Client: The target is a DUF2917 domain-containing protein from Betaproteobacteria, possibly a single domain of it: MELHLKAPLIALAPGEVIALDDVAGATIKPTRGTVWITEEGDTADFVLRPGERRVVQNEGRTVVQAIDCAWISIRESLPEAA
The starting antibody Fv, numbered sequentially along each chain, is: VH: QVQLQESGPGLVKPSETLSLTCTVSGFSDSPYFIHWVRQAPGKGLEWLGVILLSGTTNYNTPFTSRLTISVDTSKNQFSLKLSSVTAADTAVYYCARQYFLAFDHWGQGTLVTVSS VL: EIVLTQSPDFQSVTPKEKVTITCRASQSVVILLHWYQQKPDQSPKLLIKHASLLMSGIPSRFSGSGSGTDFTLTINSLEAEDAATYYCQQLGSSPITFGQGTKLEIK

A model of the two together, with the target as the first chain:
Amino acid sequence: MELHLKAPLIALAPGEVIALDDVAGATIKPTRGTVWITEEGDTADFVLRPGERRVVQNEGRTVVQAIDCAWISIRESLPEAA
Amino acid sequence: QVQLQESGPGLVKPSETLSLTCTVSGFSDSPYFIHWVRQAPGKGLEWLGVILLSGTTNYNTPFTSRLTISVDTSKNQFSLKLSSVTAADTAVYYCARQYFLAFDHWGQGTLVTVSS
Amino acid sequence: EIVLTQSPDFQSVTPKEKVTITCRASQSVVILLHWYQQKPDQSPKLLIKHASLLMSGIPSRFSGSGSGTDFTLTINSLEAEDAATYYCQQLGSSPITFGQGTKLEIK
């Protein structure tokens, strides 16, 4: 069985860098710790603190680096409308 | 404006410990990492290691037994110690800031010569 | 460890000519490839981050391209002040590594 998490939670070691494929339109939200986010083709880099979120804009790779230890949630669709 | 300044003795005897300080100024509360990189005379750049503001470190494999990088966050000072030095450790030593995923600021470098 | 191999190691070039420097990574670094310029007796200076993003204050004659394993730094109309050593650097995997450098001289 492939691992398909409804809201995957990824633990990042201090300073760990991960590359995410096929995440355009997904929401990245750190539940613990702070991350730096860079999207391929984007001129801006983003800081995302606990409780903040970013919807991935670009079709290319998205790179995430933990400032220290971090946990991030990745959701494949926007939260339902409130 | 971010500034990094390396300091320490320019001459170290073989088998002793090389000790350097990097003072970082001009930063606000933005997170960053400090890396140490060295360059032997006429040679290329060699990454030594990194320290996060939390004090977590990661060292290049050849240096894990001799290298200590530390931080005094109250002074924004980062220290490098390299034990048991030889002539092969003669180099210009740089500290560099990682902001996001690139080294955007470097100190001016300090030459350390290992000689008896 | 990701090895970065630059080509050429050295090039003597005439002002106003186009110069191309390549950097090949032994494994994919995605876009986490950066270019630095180091003039004699100076510290490295970040020219281009993320393969292609020109840093503020760097002349537009510099450009970068590539993704994955193959990257190129181009100087479209070389100026005398561009005589320096150029390094590529990857930050995609620990340990962080640099290319061996490409030295450009003006002739």
């Amino acid at each position: 069985m492939e691992l398909h998490l409804k809201a995957p939670l990824i633990a990042l070691a201090p300073g760990e860098v991960i590359a995410l494929d096929d995440v355009a339109g997904a929401t990245i939200k750190p539940t613990r710790g702070t991350v730096w986010i860079t999207e391929e083709g984007d001129t801006a880099d983003f800081v995302l603190r606990p409780g903040e979120r970013r919807v991935v804009q670009n079709e290319g790779r998205t790179v995430v680096q933990a400032i220290d230890c971090a946990w991030i949630s990745i959701r494949e669709s926007l939260p339902e409308a409130a | 404006q971010v500034q990094l300044q390396e300091s320490g003795p320019g001459l170290v005897k073989p088998s002793e410990t090389l000790s350097l300080t990097c003072t970082v100024s001009g930063f606000s509360d933005s997170p960053y990492f400090i890396h140490w990189v060295r360059q032997a005379p006429g040679k290329g750049l060699e990454w030594l290691g990194v320290i996060l503001l939390s004090g977590t470190t990661n060292y290049n494999t050849p240096f894990t037994s001799r290298l200590t990088i530390s931080v005094d966050t109250s002074k924004n000072q980062f220290s490098l110690k390299l034990s048991s030095v030889t002539a092969a450790d003669t180099a210009v030593y740089y500290c560099a800031r990682q902001y996001f995923l690139a080294f955007d600021h470097w100190g001016q470098g300090t030459l350390v010569t290992v000689s008896s | 460890e990701i090895v970065l191999t630059q080509s050429p190691d050295f090039q003597s070039v005439t002002p106003k000519e186009k110069v191309t420097i390549t950097c090949r990574a032994s494994q994919s670094v995605v876009i986490l490839l950066h270019w630095y310029q180091q003039k004699p007796d100076q510290s490295p200076k970040l020219l281009i981050k993320h393969a292609s993003l020109l840093m503020s204050g760097i002349p537009s004659r510099f450009s970068g391209s590539g993704s994955g394993t193959d990257f190129t730094l181009t100087i479209n109309s070389l100026e005398a002040e561009d005589a320096a050593t150029y390094y590529c650097q990857q930050l995609g995997s620990s340990p962080i590594t640099f290319g061996q450098g490409t030295k450009l001289e003006i002739k």

Consultant: Every structure and binding effect here comes from computation rather than measurement.

Client: I use H: and L: for the heavy and light chains, and no prefix for the target. Before I order H:L52G with L:L53G, does the pair hurt binding?

Consultant: Yes, predicted binding suffers. The edits strip leucine side chains from CDR-H2 and CDR-L2. Neither this variant nor the start docks reliably, so contacts cannot explain the drop. The start remains the template, our running best.

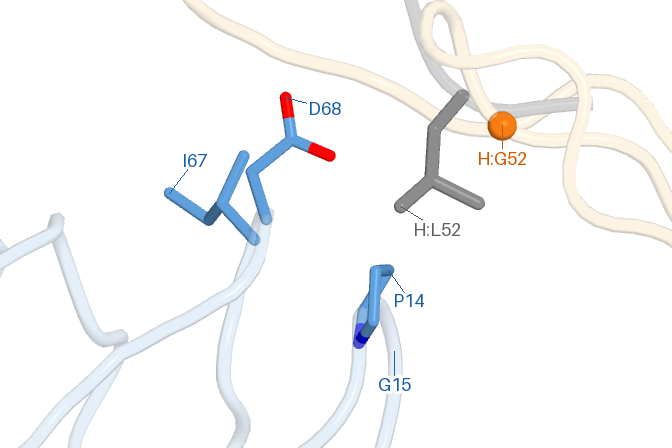
H:L52G, with the old side chain gray, the new residue orange, and target P14, G15, I67 and D68 blue. The close-ups each come from a single predicted structure, whose polar contacts are dashed; a bond that most other predictions lack is treated as absent in the text.

Client: Tag the L:S28D variant: better, worse or tie.

Consultant: Better, by a large predicted margin. With serine at this CDR-L1 position there is no dependable placement on the target. With aspartate there is, and its carboxylate forms a salt bridge with R61. That charge pair probably anchors the light chain. This variant becomes the template.

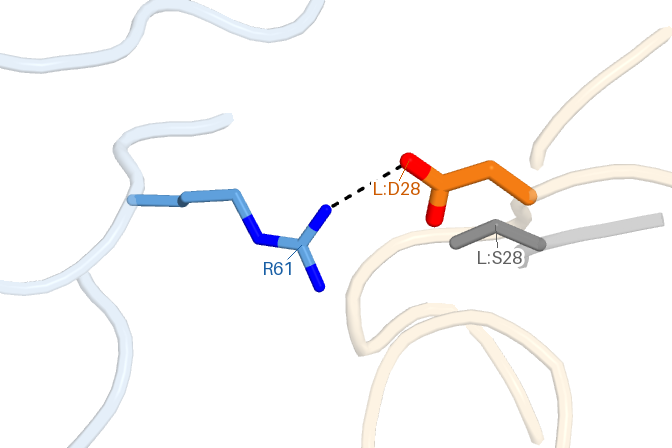
L:S28D with target R61.

Client: Pick the word for binding with H:F100R and L:V30D: stronger or weaker?

Consultant: Much weaker, as modelled. In the template, H:F100 in CDR-H3 lies against W36, D45, F46 and V47, while L:V30 in CDR-L1 meets R61 and V63. The variant has no convincing binding mode. Burying charges in these partly hydrophobic patches may be costly, even with opposite charges nearby, but neither edit can be singled out.

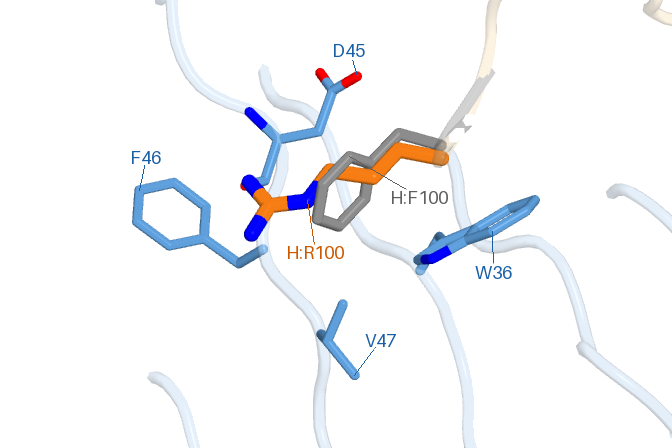
H:F100R with target W36, D45, F46 and V47.

Client: Does L:V30L with L:L91K bring stronger binding than the template's?

Consultant: No, predicted binding weakens sharply. Beforehand, L:V30 rests on R61 and V63, and L:L91 in CDR-L3 grazes V17 and Q65. Afterwards, the Fv cannot be placed with confidence. Leucine might crowd the valine's spot, or lysine might put a charge where little water reaches.

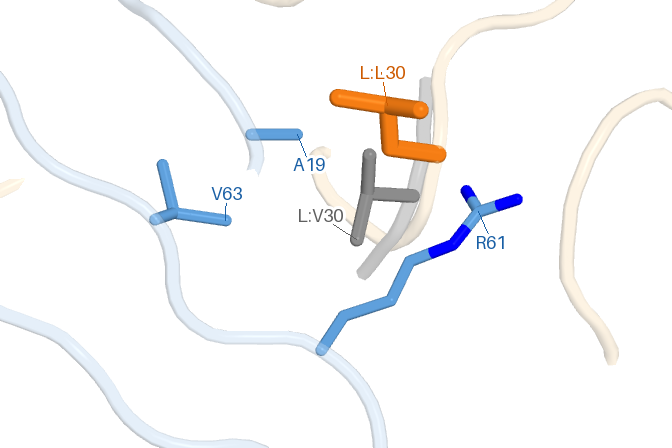
L:V30L with target A19, R61 and V63.

Client: Before H:L52V with L:G92W goes on the order sheet, does it hurt binding?

Consultant: Yes, binding is expected to suffer. In CDR-H2, H:L52 sits against P14, whereas the shorter valine only brushes I67 and D68. In CDR-L3, tryptophan turns glycine's faint touch on V17 into packing across V17, I18 and A19. Losing the P14 contact may outweigh that added surface, though the pair leaves this unsettled.

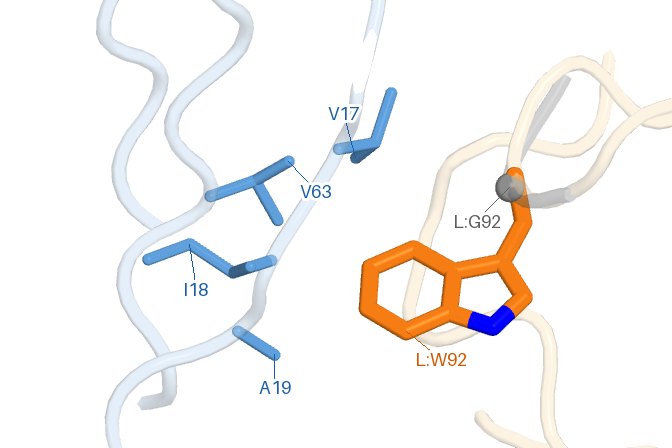
L:G92W with target V17, I18, A19 and V63.

Client: Better, worse or tie for H:P31L with H:T56G?

Consultant: A predicted tie. In CDR-H1, proline packs against I67, while leucine only skims T34, W36, V47 and R49. In CDR-H2, glycine gives up threonine's contact with P14. Elsewhere, H:L53 gains packing against I67 and H:S54 loses a hydrogen bond to D68. Gains and losses may cancel, and the template stays.

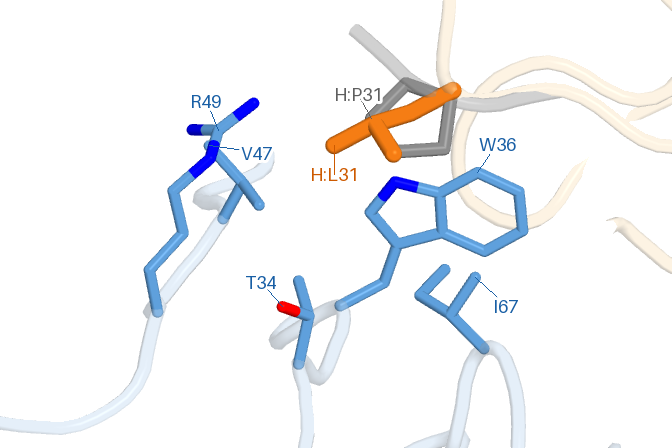
H:P31L with target T34, W36, V47, R49 and I67.

Client: Stronger or weaker for H:Y32V?

Consultant: Far weaker in the prediction. This CDR-H1 tyrosine only grazes W36, yet with valine no reliable complex emerges. So faint a contact does not explain the loss; perhaps the ring supports the shape of the binding loops.

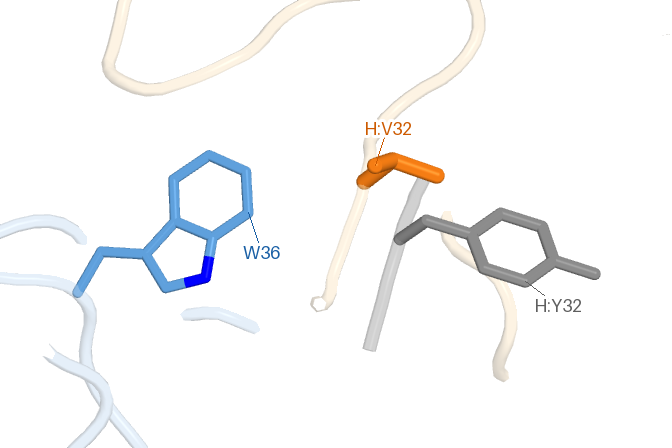
H:Y32V with target W36.

Client: Does H:L52S give stronger binding than the template?

Consultant: No, computed binding weakens. Leucine's packing against P14 gives way to a hydrogen bond from serine to D68. That bond competes with water and apparently does not repay the lost nonpolar contact. The glycine and valine variants also fit a need for size here, though each carries a second edit.

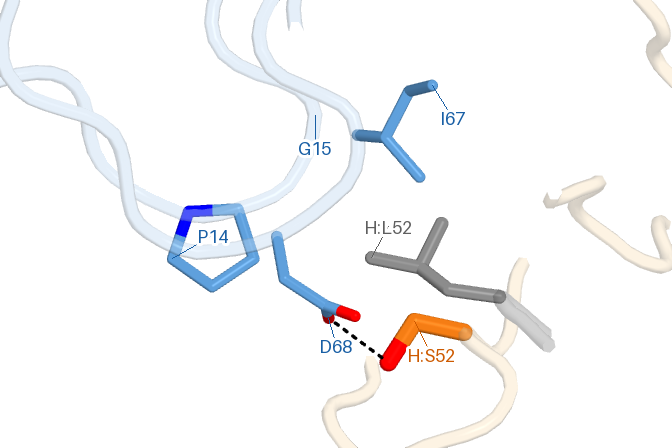
H:L52S with target P14, G15, I67 and D68.

Client: If I order H:P31I with L:G92E, does binding suffer?

Consultant: No, the pair is predicted to be essentially neutral. Isoleucine keeps proline's contact with I67 and adds W36, while glutamate just brushes V17, as glycine does. The extra packing brings no net benefit, and neither edit is carried forward.

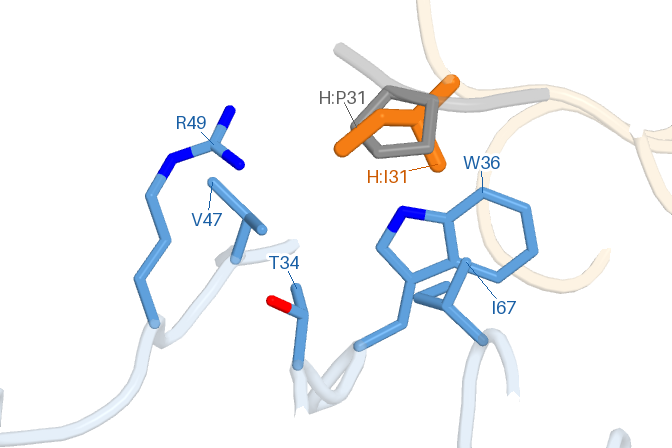
H:P31I with target T34, W36, V47, R49 and I67.

Client: Which tag fits H:F100P: better, worse or tie?

Consultant: Worse, as modelled. Proline still meets W36 and D45 but loses phenylalanine's reach to F46 and V47. It covers less of this largely hydrophobic patch, and its constrained backbone may also distort CDR-H3.

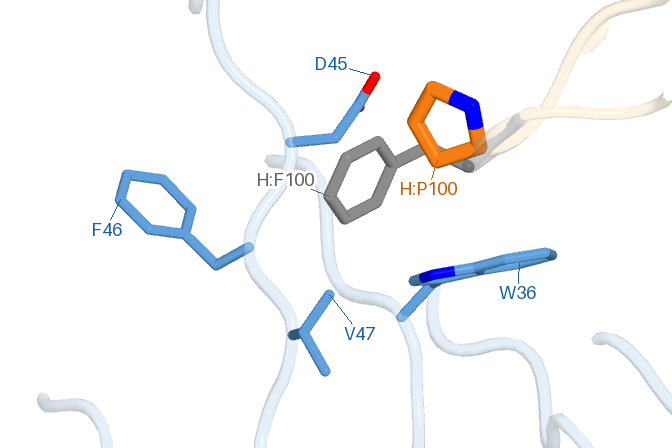
H:F100P with target W36, D45, F46 and V47.

Client: Which word suits binding with H:F33W, stronger or weaker?

Consultant: Weaker, and the predicted loss is large. H:F33 in CDR-H1 nestles against W36 and I67, and with tryptophan the docking becomes uncertain. Both side chains are aromatic, so I infer a snug site that cannot take the larger ring system.

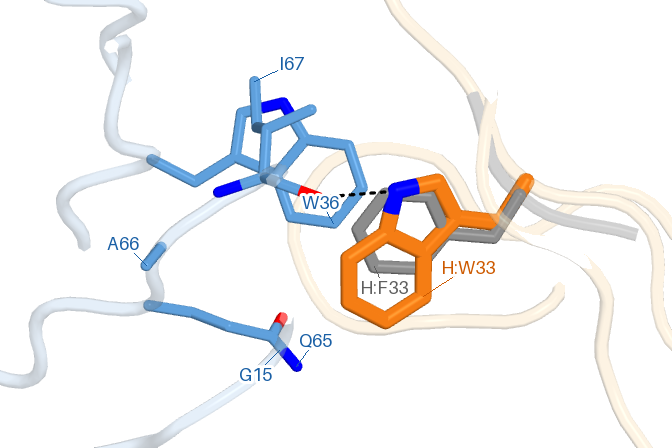
H:F33W with target G15, W36, Q65, A66 and I67.

Client: Does L:I31H strengthen binding over the template?

Consultant: Yes, stronger binding is predicted. Isoleucine at this CDR-L1 position contacts E40 alone. Histidine keeps that contact, adds packing against T38 and V63, and hydrogen-bonds to T38. A flat ring with polar nitrogens seems to suit this mix of polar and nonpolar side chains. This variant, which retains L:S28D, becomes the template.

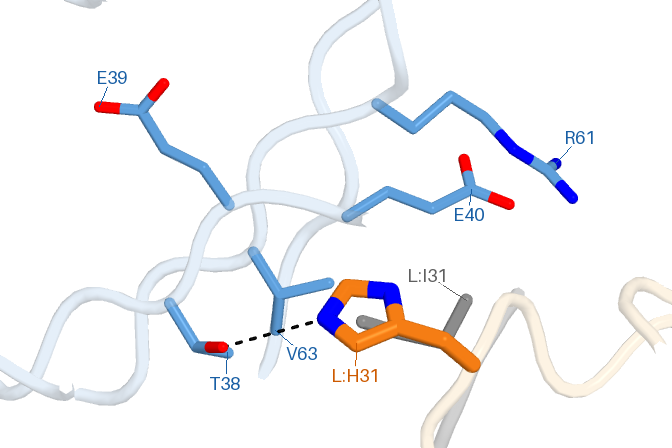
L:I31H with target T38, E39, E40, R61 and V63.

Client: Before I put H:F33R on the order sheet, does it hurt binding?

Consultant: Yes, modelled binding suffers badly. Where phenylalanine fits against W36 and I67, arginine leaves no trustworthy arrangement. A long, charged side chain is probably a poor match for those hydrophobic neighbours. Taken with the tryptophan variant, this suggests that both shape and chemistry matter here.

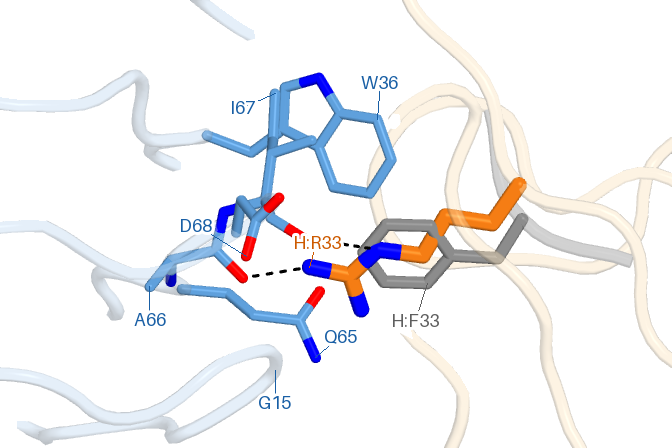
H:F33R with target G15, W36, Q65, I67 and D68.

Client: Tag H:P31W with L:H31N as better, worse or tie.

Consultant: Far worse, by prediction. The template has H:P31 against I67, and L:H31 bonded to T38 while touching E40 and V63. The variant has no dependable placement. Asparagine can form hydrogen bonds but lacks the ring's packing surface, and tryptophan may crowd CDR-H1. Either or both could be responsible.

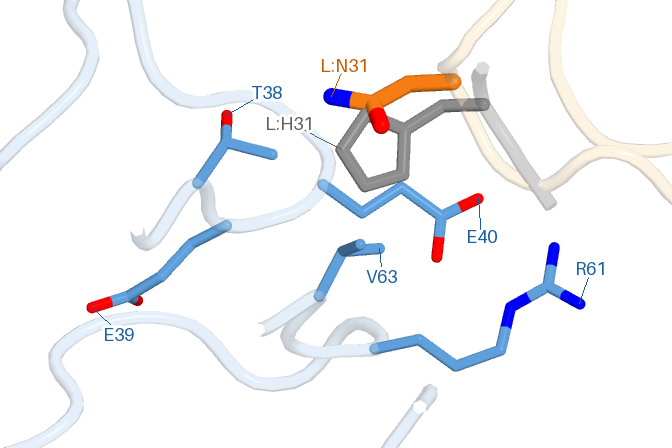
L:H31N with target T38, E39, E40, R61 and V63.

Client: Is binding stronger or weaker with H:F100I and L:G92L?

Consultant: Neither; it is computed to be about equal. Isoleucine keeps W36, D45 and V47 but drops F46, and leucine, like glycine, only grazes V17. A sizeable aliphatic side chain may therefore do much of H:F100's job, unless the second edit masks a loss. The template is unchanged.

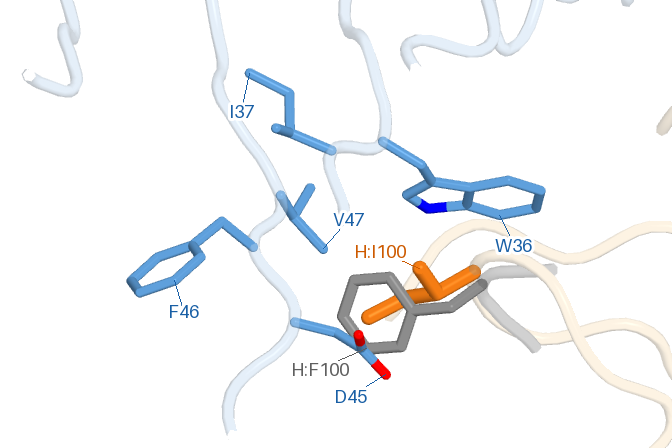
H:F100I with target W36, I37, D45, F46 and V47.

Client: Does H:P31N with H:L52Y produce stronger binding than the template's?

Consultant: Yes, the predicted binding is stronger. Asparagine lies against I67 as proline does, while tyrosine keeps leucine's P14 contact and extends to G15. L:H31 also gains contact with E39. Aromatic rings often sit well on proline and the exposed backbone of glycine, which is a plausible explanation, but neither edit is isolated. Both join the template.

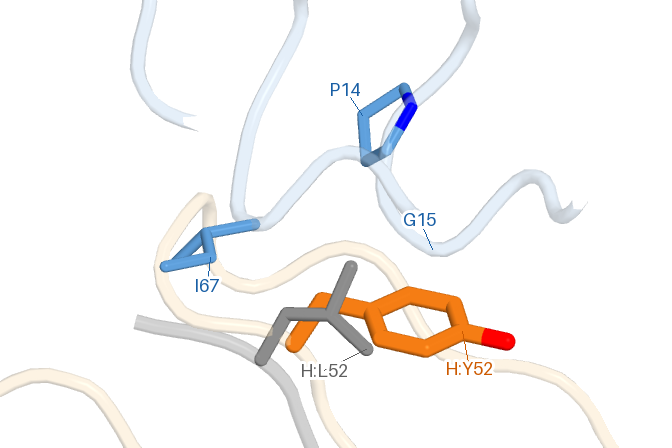
H:L52Y with target P14, G15 and I67.

Client: Before I order H:S54M with L:G92F, does that pair hurt binding?

Consultant: No, it is predicted to help. In CDR-H2, serine only skims P14 and D68, whereas methionine packs against D68. In CDR-L3, phenylalanine replaces a glancing touch on V17 with packing across V17 and A19. H:L101 also gains W36, and L:V30 gains E40. The larger side chains may fill gaps in the interface, though the credit cannot be divided. Both enter the template.

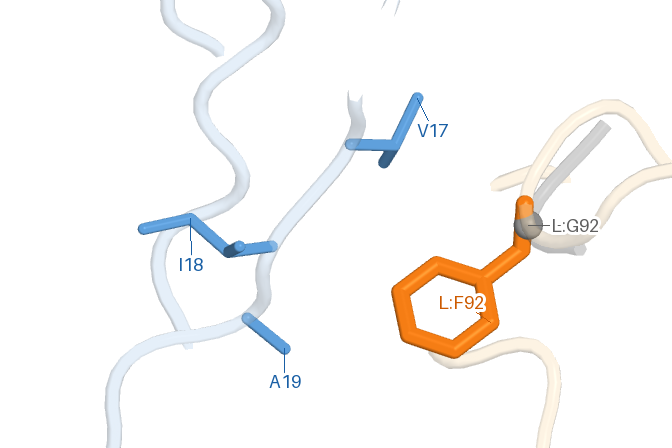
L:G92F with target V17, I18 and A19.

Client: Which design ranks best overall?

Consultant: The one carrying L:S28D, L:I31H, L:G92F, H:P31N, H:L52Y and H:S54M. It has a confidently modelled interface and is predicted to bind far better than the start. Its sequence is: VH: QVQLQESGPGLVKPSETLSLTCTVSGFSDSNYFIHWVRQAPGKGLEWLGVIYLMGTTNYNTPFTSRLTISVDTSKNQFSLKLSSVTAADTAVYYCARQYFLAFDHWGQGTLVTVSS VL: EIVLTQSPDFQSVTPKEKVTITCRASQDVVHLLHWYQQKPDQSPKLLIKHASLLMSGIPSRFSGSGSGTDFTLTINSLEAEDAATYYCQQLFSSPITFGQGTKLEIK

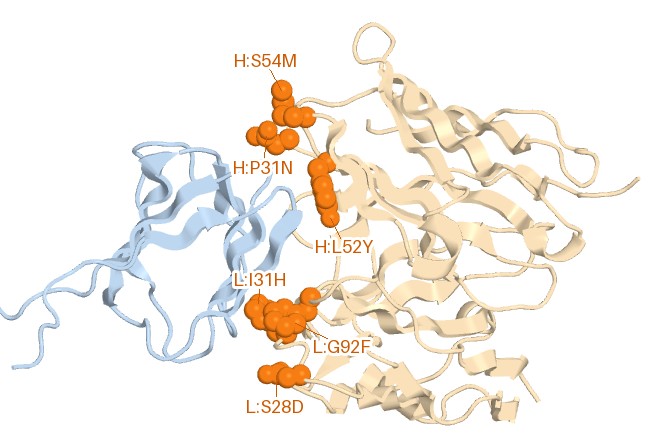
The whole final complex, with the target pale blue, the binder pale orange, and side chains that differ from the start as orange spheres.

Client: So what does this target want from a binder?

Consultant: The predictions favor a hydrophobic centre around W36 and I67. That means phenylalanine at H:33 and a substantial nonpolar side chain at H:100, either phenylalanine or possibly isoleucine. H:Q98 and H:L101 also lie against W36, though no variant tests them.

On the light chain they favor matched polar partners: aspartate at L:28 for R61 and histidine at L:31 for T38, each supported by a single-edit variant. L:K49 and L:H50 pair with D45 in the model but are likewise untested. With less certainty, because the edits come in pairs, they favor tyrosine at H:52 over P14 and G15 alongside asparagine at H:31, and phenylalanine at L:92 over V17 and A19 alongside methionine at H:54.

They argue against tryptophan or arginine at H:33, valine at H:32, proline at H:100 and small side chains at H:52. Paired edits also cast suspicion on charges at H:100, L:30 and L:91, leucine at L:30, tryptophan at H:31 and asparagine at L:31.